Mutations in a minibinder directed at a GNAT family protein

A helical tyrosine marked the site considered here on the target, a GNAT family protein. Its side chain offered both an aromatic ring and a hydroxyl group, in a neighbourhood rich in arginine, lysine and glutamate. The binder was a 64-residue miniprotein with a helix and three strands.

Target sequence: MLVNTKIEDLDQIIAMETHSDNSAFVFPNSREEHLDLISNNDINHFVLKEANGSLIGYVILAGLTNANKSIELRRIVISKKGKGYGRKTLKKIKDYCFSELQCHRLWLDVLEVNERARYLYQTEGFKEEGILRDSIFKDGEYQNLIIMSMLESEYRNQKK

Starting binder sequence: SRADLLARALPLAIDFIDDFGDENGDDSEFEFKFKDEGDSLTLYSKVRKKGDPEWKEAALKLRQ

A model of the two together, with the target as the first chain:
């Protein structure tokens, strides 16, 4: 279940970011950076909770005030791997952005080498639209980011 | 190598099956195809609920 992040959630969020399983593909935010994000009206900051209240992930959406109705999925982190939570959360994000926020475009970037995330996004209906060459310096080398997006009409066709 | 590309692709297909099996129970139909082009492998994936005339489809190209 996605709920608005509270200040008391931040210790667990920071712990997720620093685990080695997540650090390979995620640039961590400091506690102050998360606090700024929570208070920013251009940002939605959500936590993902199980039915028992356990915090198992978080999501950052950006561009809520973008005049072009273009929202970025800036961050999606799931601490419990292999349970389908990533796909379930992405479906909830699509519904929220296209149905509730009525955005035209939902987009993201992803490391080219992150084949698991690229496959997840493609199978959920995102299209690769471009490559940002040598846009990230990580692990001693420059790497590419892939830009992926989904349009409102494509979302509606999925729901039919 | 081909073997390396297949080893990277197969877990993705298994995750896809597991994810939709959890959502749809035993009512999902799947189709996977692998297209070998030498330096790359394309994984084509399809899923639908049994009885649904429309497939949801995706393709991912894996490179060496």
């Amino acid at each position: 279940m996605l709920v608005n992040t509270k200040i008391e959630d931040l210790d667990q969020i920071i712990a997720m970011e620093t685990h080695s399983d997540n650090s390979a593909f995620v640039f961590p935010n400091s506690r102050e950076e998360h606090l700024d994000l929570i208070s920013n009206n251009d940002i939605n900051h959500f936590v993902l909770k199980e039915a028992n209240g356990s915090l198992i992930g978080y999501v950052i959406l950006a561009g809520l005030t973008n005049a072009n109705k273009s929202i970025e999925l800036r961050r999606i982190v799931i601490s419990k791997k292999g349970k389908g939570y990533g796909r379930k959360t992405l479906k909830k994000i699509k519904d929220y952005c296209f149905s509730e926020l009525q955005c035209h475009r939902l987009w993201l970037d992803v490391l080219e080498v992150n084949e698991r995330a690229r496959y997840l996004y493609q199978t959920e209906g995102f299209k690769e639209e471009g490559i940002l060459r040598d846009s990230i310096f990580k692990d001693g080398e420059y790497q590419n980011l892939i830009i992926m997006s989904m349009l409102e009409s494509e979302y509606r066709n999925q729901k039919k | 190598s081909r073997a390396d590309l297949l080893a990277r692709a197969l877990p993705l297909a298994i995750d896809f099956i597991d994810d939709f099996g959890d959502e749809n129970g035993d009512d999902s139909e799947f189709e996977f195809k692998f297209k070998d082009e030498g330096d790359s492998l394309t994984l084509y994936s399809k899923v639908r609920k049994k009885g649904d005339p429309e497939w949801k489809e995706a393709a991912l190209k894996l490179r060496q």

All structures and outcomes below came from computational prediction, and none was measured in an experiment. Each mutant was made from, and compared with, the best design up to that point, called the parent. Mutations always refer to the binder, and target residues are identified as such. The starting design could not be placed on the target with confidence.

1. D19L in the helix and L62E in the third strand together ranked worse than the parent. The first exchanged a carboxylate for a hydrophobic side chain, and the second did the reverse. Neither parent nor mutant had a reliable position on the target, so contacts could not explain the decline or assign it to either mutation. The starting design remained the parent.

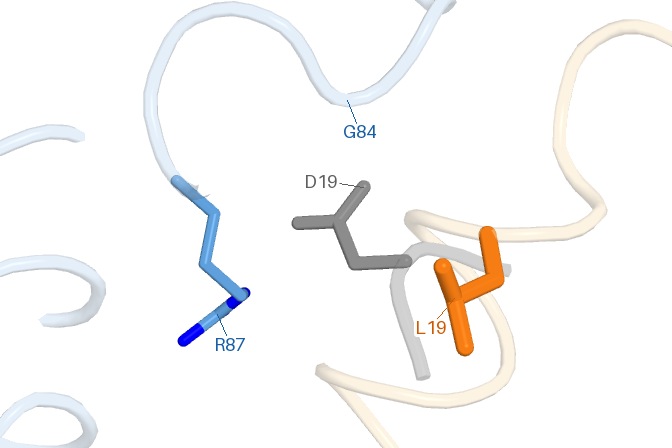
Binder mutation D19L is shown with target G84 and R87, with the old side chain in gray, the new one in orange and target residues in blue, as in all close-ups. Here and below, any dashes link polar atoms that lie close in one sampled model; the text counts only contacts that most of the models share.

2. R63K, in the third strand, ranked about level with the parent. It preserved the positive charge while replacing a broad guanidinium group with a smaller amine. The placement of the binder stayed uncertain, and the mutant was set aside.

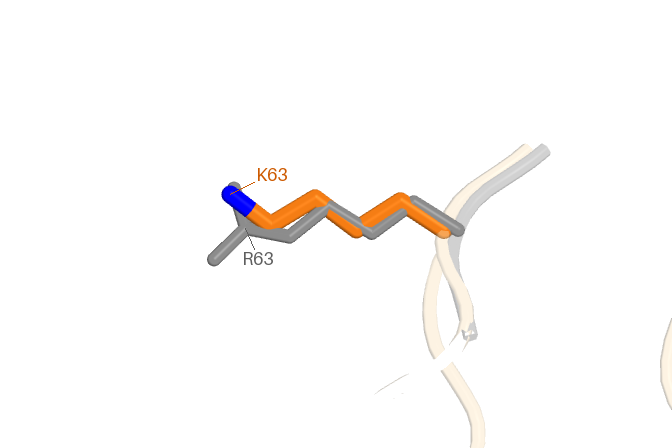
Binder mutation R63K is shown, with no target residue near enough to be drawn.

3. The mutant combining D19E in the helix with K61D in the third strand came out behind in the prediction. D19E lengthened an acidic side chain by one methylene, while K61D reversed a charge and introduced a residue generally ill suited to strands. Without a dependable model of either complex, the cause remained open. Neither mutation was kept.

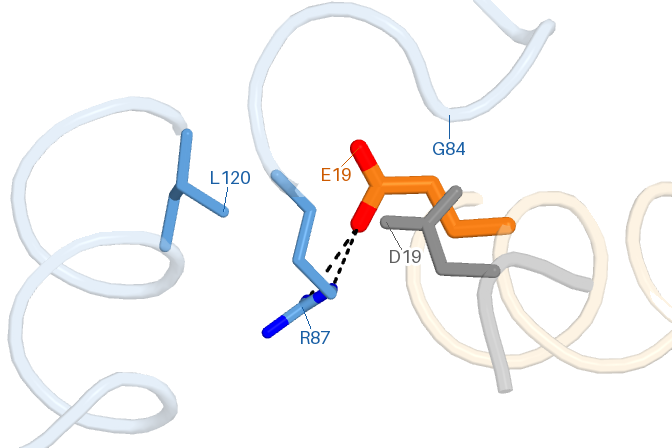
Binder mutation D19E is shown with target G84, R87 and L120.

4. A13W and D15Y, both in the helix, were together expected to hurt. They added bulky aromatic rings and removed a negative charge. The binder again found no well-defined orientation, leaving no trustworthy contacts to interpret, and the parent was unchanged.

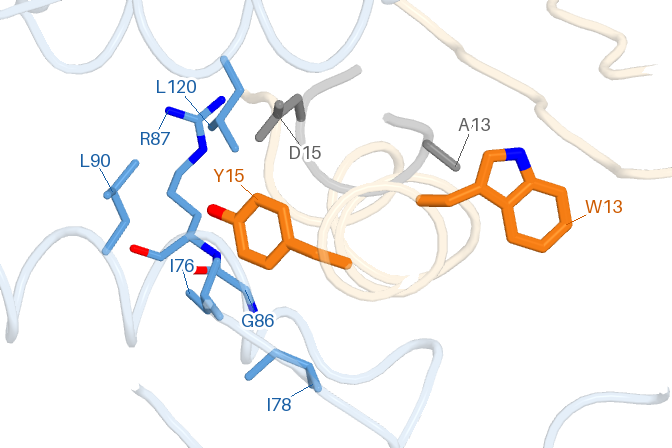
Binder mutations D15Y and A13W are shown with target I76, I78, G86, R87, L90 and L120, with the old binder overlaid on the new pose.

5. P11E, in the helix, ranked better than the parent. The binder now took up a confident position, in which E11 formed a salt bridge with target R116. Proline lacks the amide hydrogen needed for regular helical hydrogen bonding, so the mutation may have steadied the helix as well as supplying a complementary charge. This mutant became the parent.

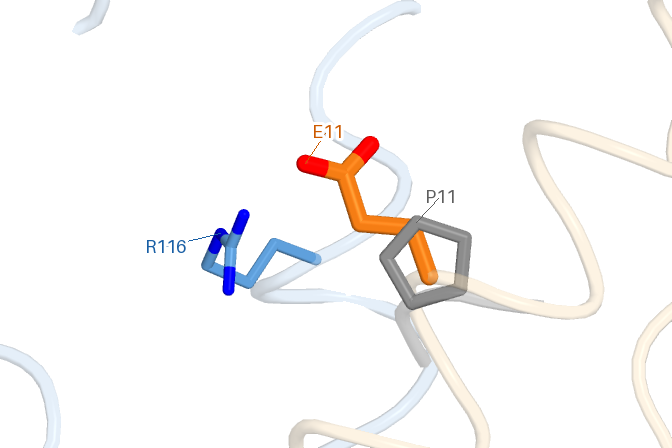
Binder mutation P11E is shown with target R116.

6. With D19M in the helix and L60M in the third strand, the design came out behind. Binder D19 had rested against target R87 and formed a salt bridge with it; methionine touched target R87 and L120 but could not pair with the charge. Binder L60 had lain against target R118, Y119 and Q122, and M60 lost Q122. Elsewhere, binder E23 gained a salt bridge to target R87, but binder E11 and L12 lost their contacts with target R116, as did binder F16 with target R87. The helix seemed to have been unsettled, although neither mutation could be blamed alone. Both were dropped.

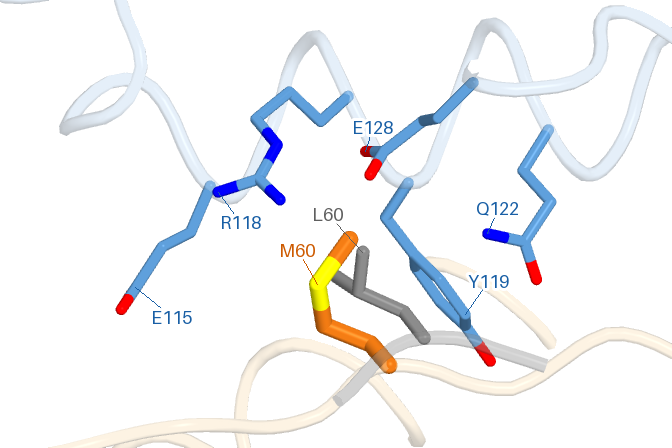
Binder mutation L60M is shown with target E115, R118, Y119, Q122 and E128.

7. F16Y in the helix and R63K in the third strand together ranked far better. Binder Y16 lay against target R87, Y119 and T123, as the phenylalanine had. Binder R63 had made no consistent contact, whereas K63 grazed the acidic target residues E112 and E115. Binder K56 also came near the like-charged target K91. These modest differences did not account for so large a gain, and this mutant alone could not apportion it. Both mutations were carried forward.

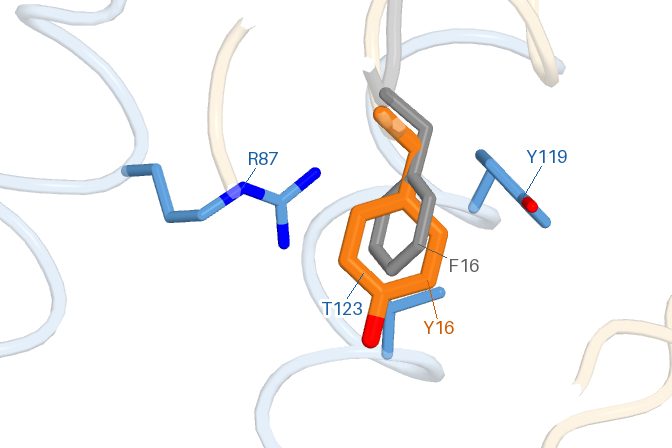
Binder mutation F16Y is shown with target R87, Y119 and T123.

8. The pairing of A13L in the helix with L62F in the third strand was expected to make little difference. Binder position 13 only brushed target Y119 before and after, and position 62 stayed against target E115, so the larger side chains found no new partners. Packing was lost between binder S45 and target Y119 and between binder A58 and target T123, with no evident net cost. The parent was retained.

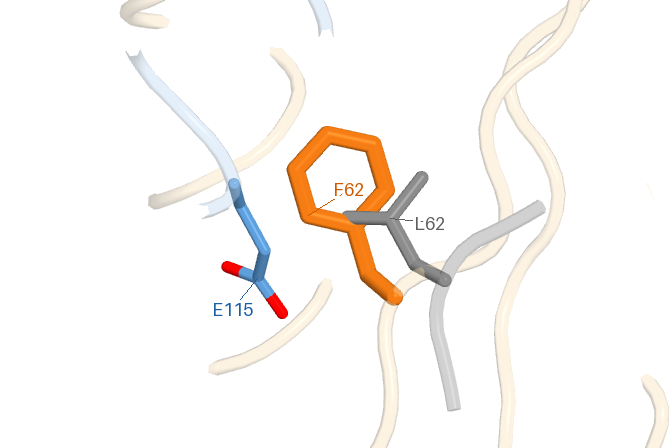
Binder mutation L62F is shown with target E115.

9. S45F, in the second strand, came out far behind in the prediction. Binder S45 had sat against target Y119 and formed a hydrogen bond with it; with phenylalanine there, the complex could no longer be modelled confidently. The ring removed the hydrogen-bonding group and probably intruded on the space taken by the target tyrosine. The mutation was discarded.

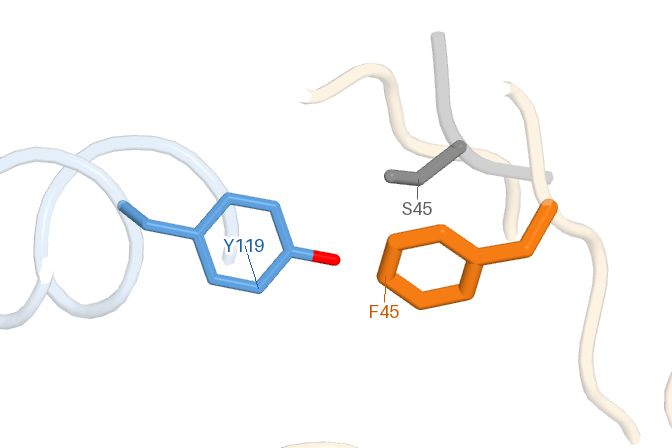
Binder mutation S45F is shown with target Y119.

10. The helix mutation Y16E ranked far worse than the parent. Glutamate still touched target Y119 and T123 and even formed a hydrogen bond to the former, but it lost the contact with target R87 despite their opposite charges. Binder S45 also ceased to pack against target Y119. A new polar bond was apparently a poor substitute for the broad face of the tyrosine ring, and Y16 stayed.

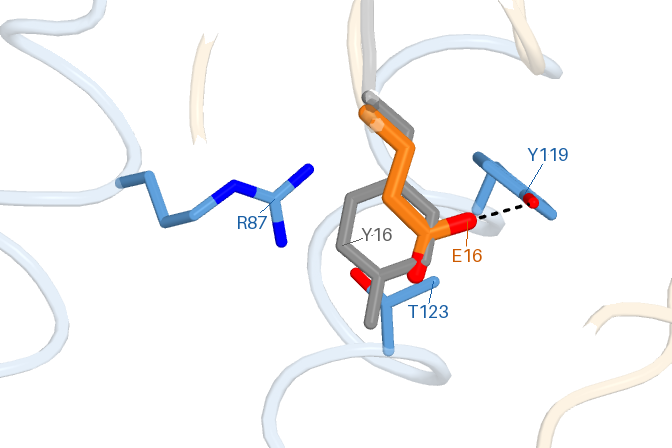
Binder mutation Y16E is shown with target R87, Y119 and T123.

11. G21I, in the helix, was expected to help. Neither glycine nor isoleucine made a persistent contact with the target, but the adjacent binder residue D22 gained a salt bridge to target K88. The benefit was therefore probably indirect: replacing a flexible glycine may have firmed up this stretch of helix and positioned its acidic side chains. The mutant became the parent.

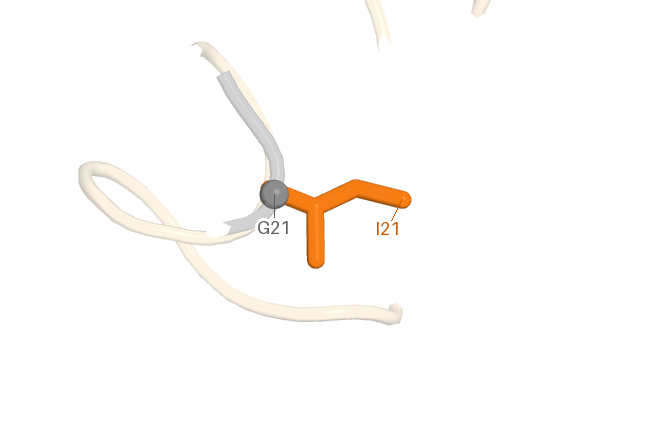
Binder mutation G21I is shown, with no target residue within drawing range.

12. Y16W, in the helix, came out behind the parent. Tryptophan preserved the packing with target Y119 and T123 but gave up target R87. Aromatic character alone thus seemed insufficient, perhaps because the larger indole could not lie as the tyrosine did. The mutation was not kept.

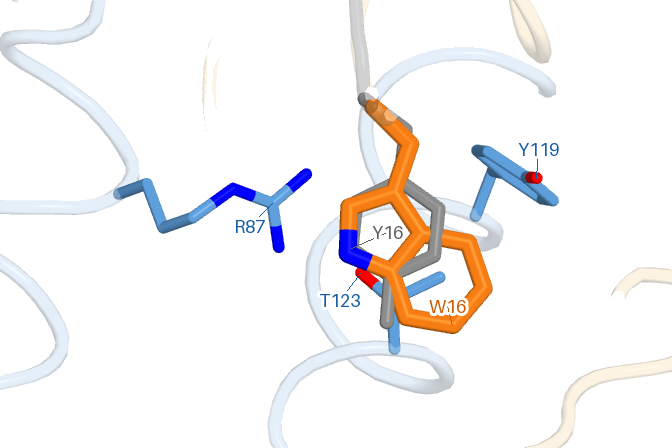
Binder mutation Y16W is shown with target R87, Y119 and T123.

13. In the first strand, F32W was expected to hurt greatly. Binder F32 had made only glancing contact with target Y119, and tryptophan made no lasting contact at all. Binder A58 lost its packing against target Q122, and binder K63 lost a salt bridge with target E112. These distant effects suggested that F32 helped to organise the binder's own fold, and it was retained.

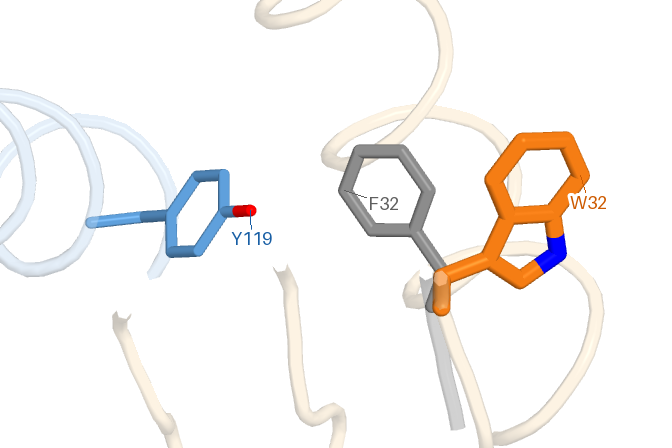
Binder mutation F32W is shown with target Y119.

14. E23A in the helix, combined with F32L in the first strand, ranked far worse. Binder E23 had lain against target K91 and formed a salt bridge with it, and alanine did neither. Leucine at position 32 lost the light touch on target Y119. The missing charge pair, altered packing within the binder, or both could have been responsible. The parent stood.

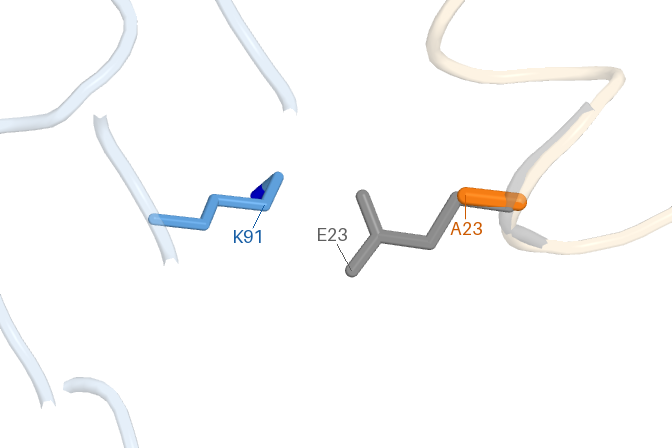
Binder mutation E23A is shown with target K91.

15. Y16F, which restored the starting residue at this helix position, came out far behind in the prediction. Both rings contacted target R87, Y119 and T123, so the contacts gave no explanation. The mutant did isolate the tyrosine hydroxyl as important, suggesting that F16Y had contributed to the gain in mutant 7. A polar ring tip may have suited the neighbouring arginine and threonine, although no hydrogen bond was identified. Y16 was kept.

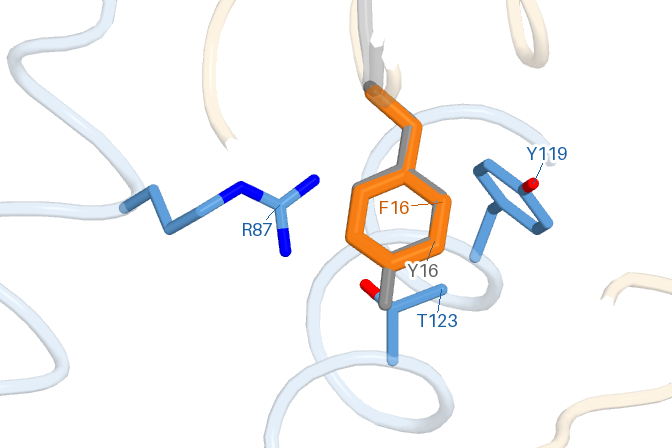
Binder mutation Y16F is shown with target R87, Y119 and T123.

16. D36F in the first strand and L62M in the third together came out ahead. Binder position 36 had no regular target contact in either form, and M62 rested on target E115 as leucine had. The new contacts arose nearby, where binder L60 gained packing against target Q122 and binder K61 gained a backbone hydrogen bond to target R118. The third strand may have settled more closely against the target helix, though the roles of the two mutations were not separated. Both passed into the parent.

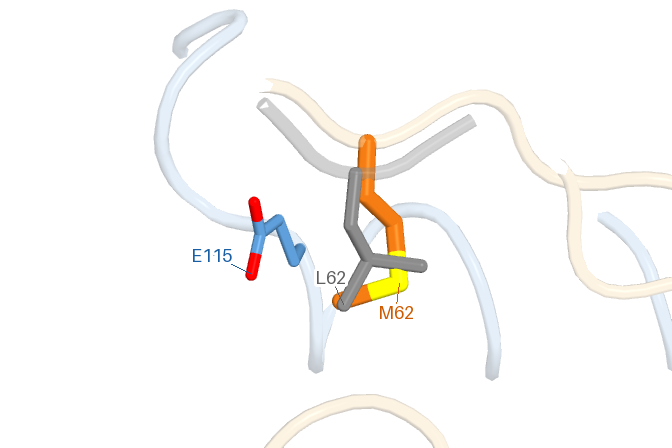
Binder mutation L62M is shown with target E115.

17. The mutant carrying L12V in the helix and L43F in the second strand ranked far worse. Both positions kept their partners: target E115, R116 and Y119 for position 12, and target Y119 for position 43. However, binder S45 lost its packing against target Y119, binder A58 shifted from target T123 to Y119, and binder K56 moved away from target K91. Similar packing losses had been tolerated in mutant 8, so they explained little by themselves. Valine's low helix propensity or crowding by the new ring may have mattered. Neither mutation was adopted.

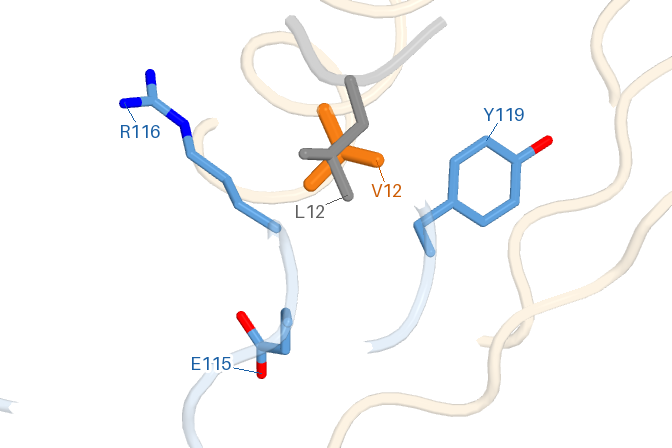
Binder mutation L12V is shown with target E115, R116 and Y119.

18. E11W in the helix and L60V in the third strand were jointly expected to hurt. Tryptophan gave up the salt bridge to target R116 and found no stable contact in its place. Binder L60 had spanned target E115, R118, Y119 and Q122, whereas the shorter valine reached only R118 and Y119. Each mutation removed interactions, so either could have contributed, and both were dropped.

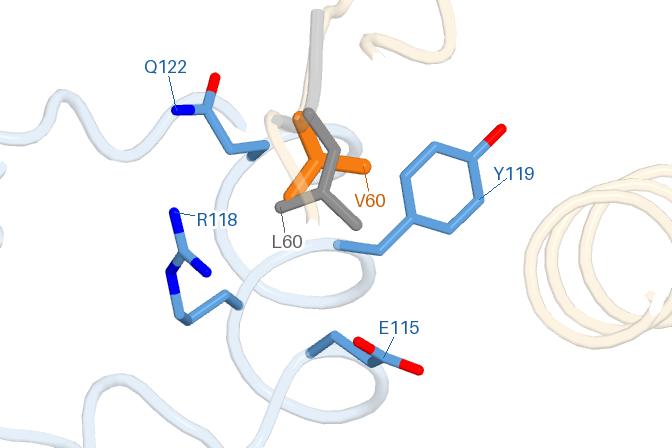
Binder mutation L60V is shown with target E115, R118, Y119 and Q122.

19. The helix mutation Y16F, made this time in the parent carrying F36 and M62, ranked worse. Phenylalanine again preserved the contacts with target R87, Y119 and T123, which left the difference unexplained. The penalty was smaller than in mutant 15, but the preference for the hydroxyl held in both backgrounds, and Y16 remained.

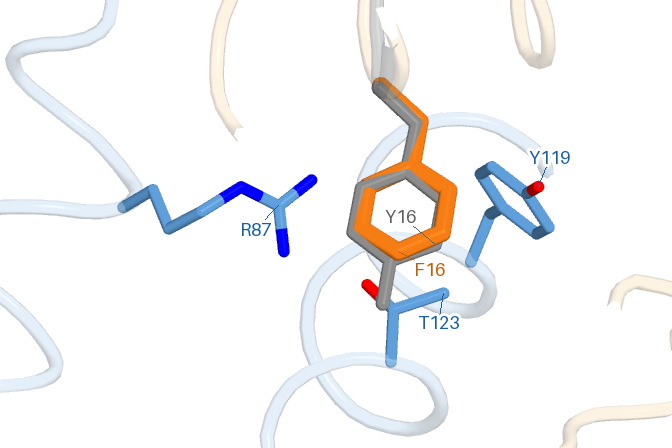
Binder mutation Y16F is shown beside target R87, Y119 and T123.

The best design overall was mutant 16, which carried P11E, F16Y, G21I, D36F, L62M and R63K. It ranked far better than the starting design, and its interface was predicted with confidence.

Final binder sequence: SRADLLARALELAIDYIDDFIDENGDDSEFEFKFKFEGDSLTLYSKVRKKGDPEWKEAALKMKQ

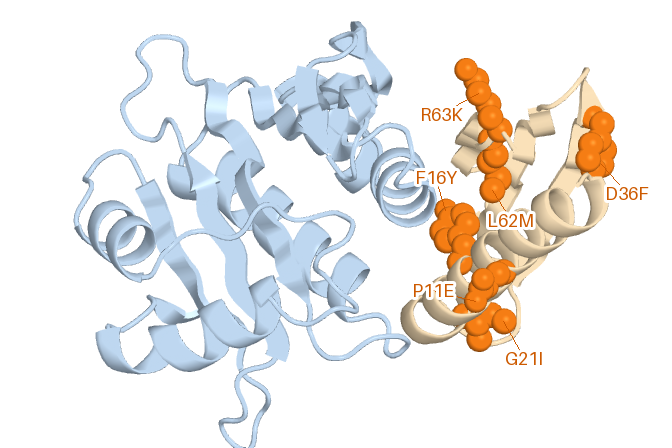
The whole final complex is shown with the target in pale blue, the binder in pale orange and the side chains that differ from the start as orange spheres.

Taken together, the predictions favored a binder that surrounded target Y119 with L12 and Y16 from the helix and L43, S45 and L60 from the strands. Tyrosine at binder position 16 outranked phenylalanine, tryptophan and glutamate, and the small, hydrogen-bonding serine at position 45 far outranked phenylalanine. Leucines were preferred at binder positions 12, 43 and 60, although that evidence came only from double mutants. Along the third strand, binder A59 and K61 made backbone hydrogen bonds to target Q122 and R118, respectively, while leucine, phenylalanine or methionine at position 62 could lie against target E115.

Around this centre, the predictions favored an acidic helix face opposite the target's basic residues. Binder E11 and D15 paired with target R116, binder D19 with target R87, binder D22 with target K88 and binder E23 with target K91, while binder R8 complemented target E115. Behind the interface, they favored phenylalanine at binder position 32 and a helix without proline at 11 or glycine at 21. The changes to avoid, by the same predictions, were bulk at position 45, loss of the tyrosine at 16, replacement of F32, and combinations that removed the helix's salt bridges or reshaped the leucines around target Y119.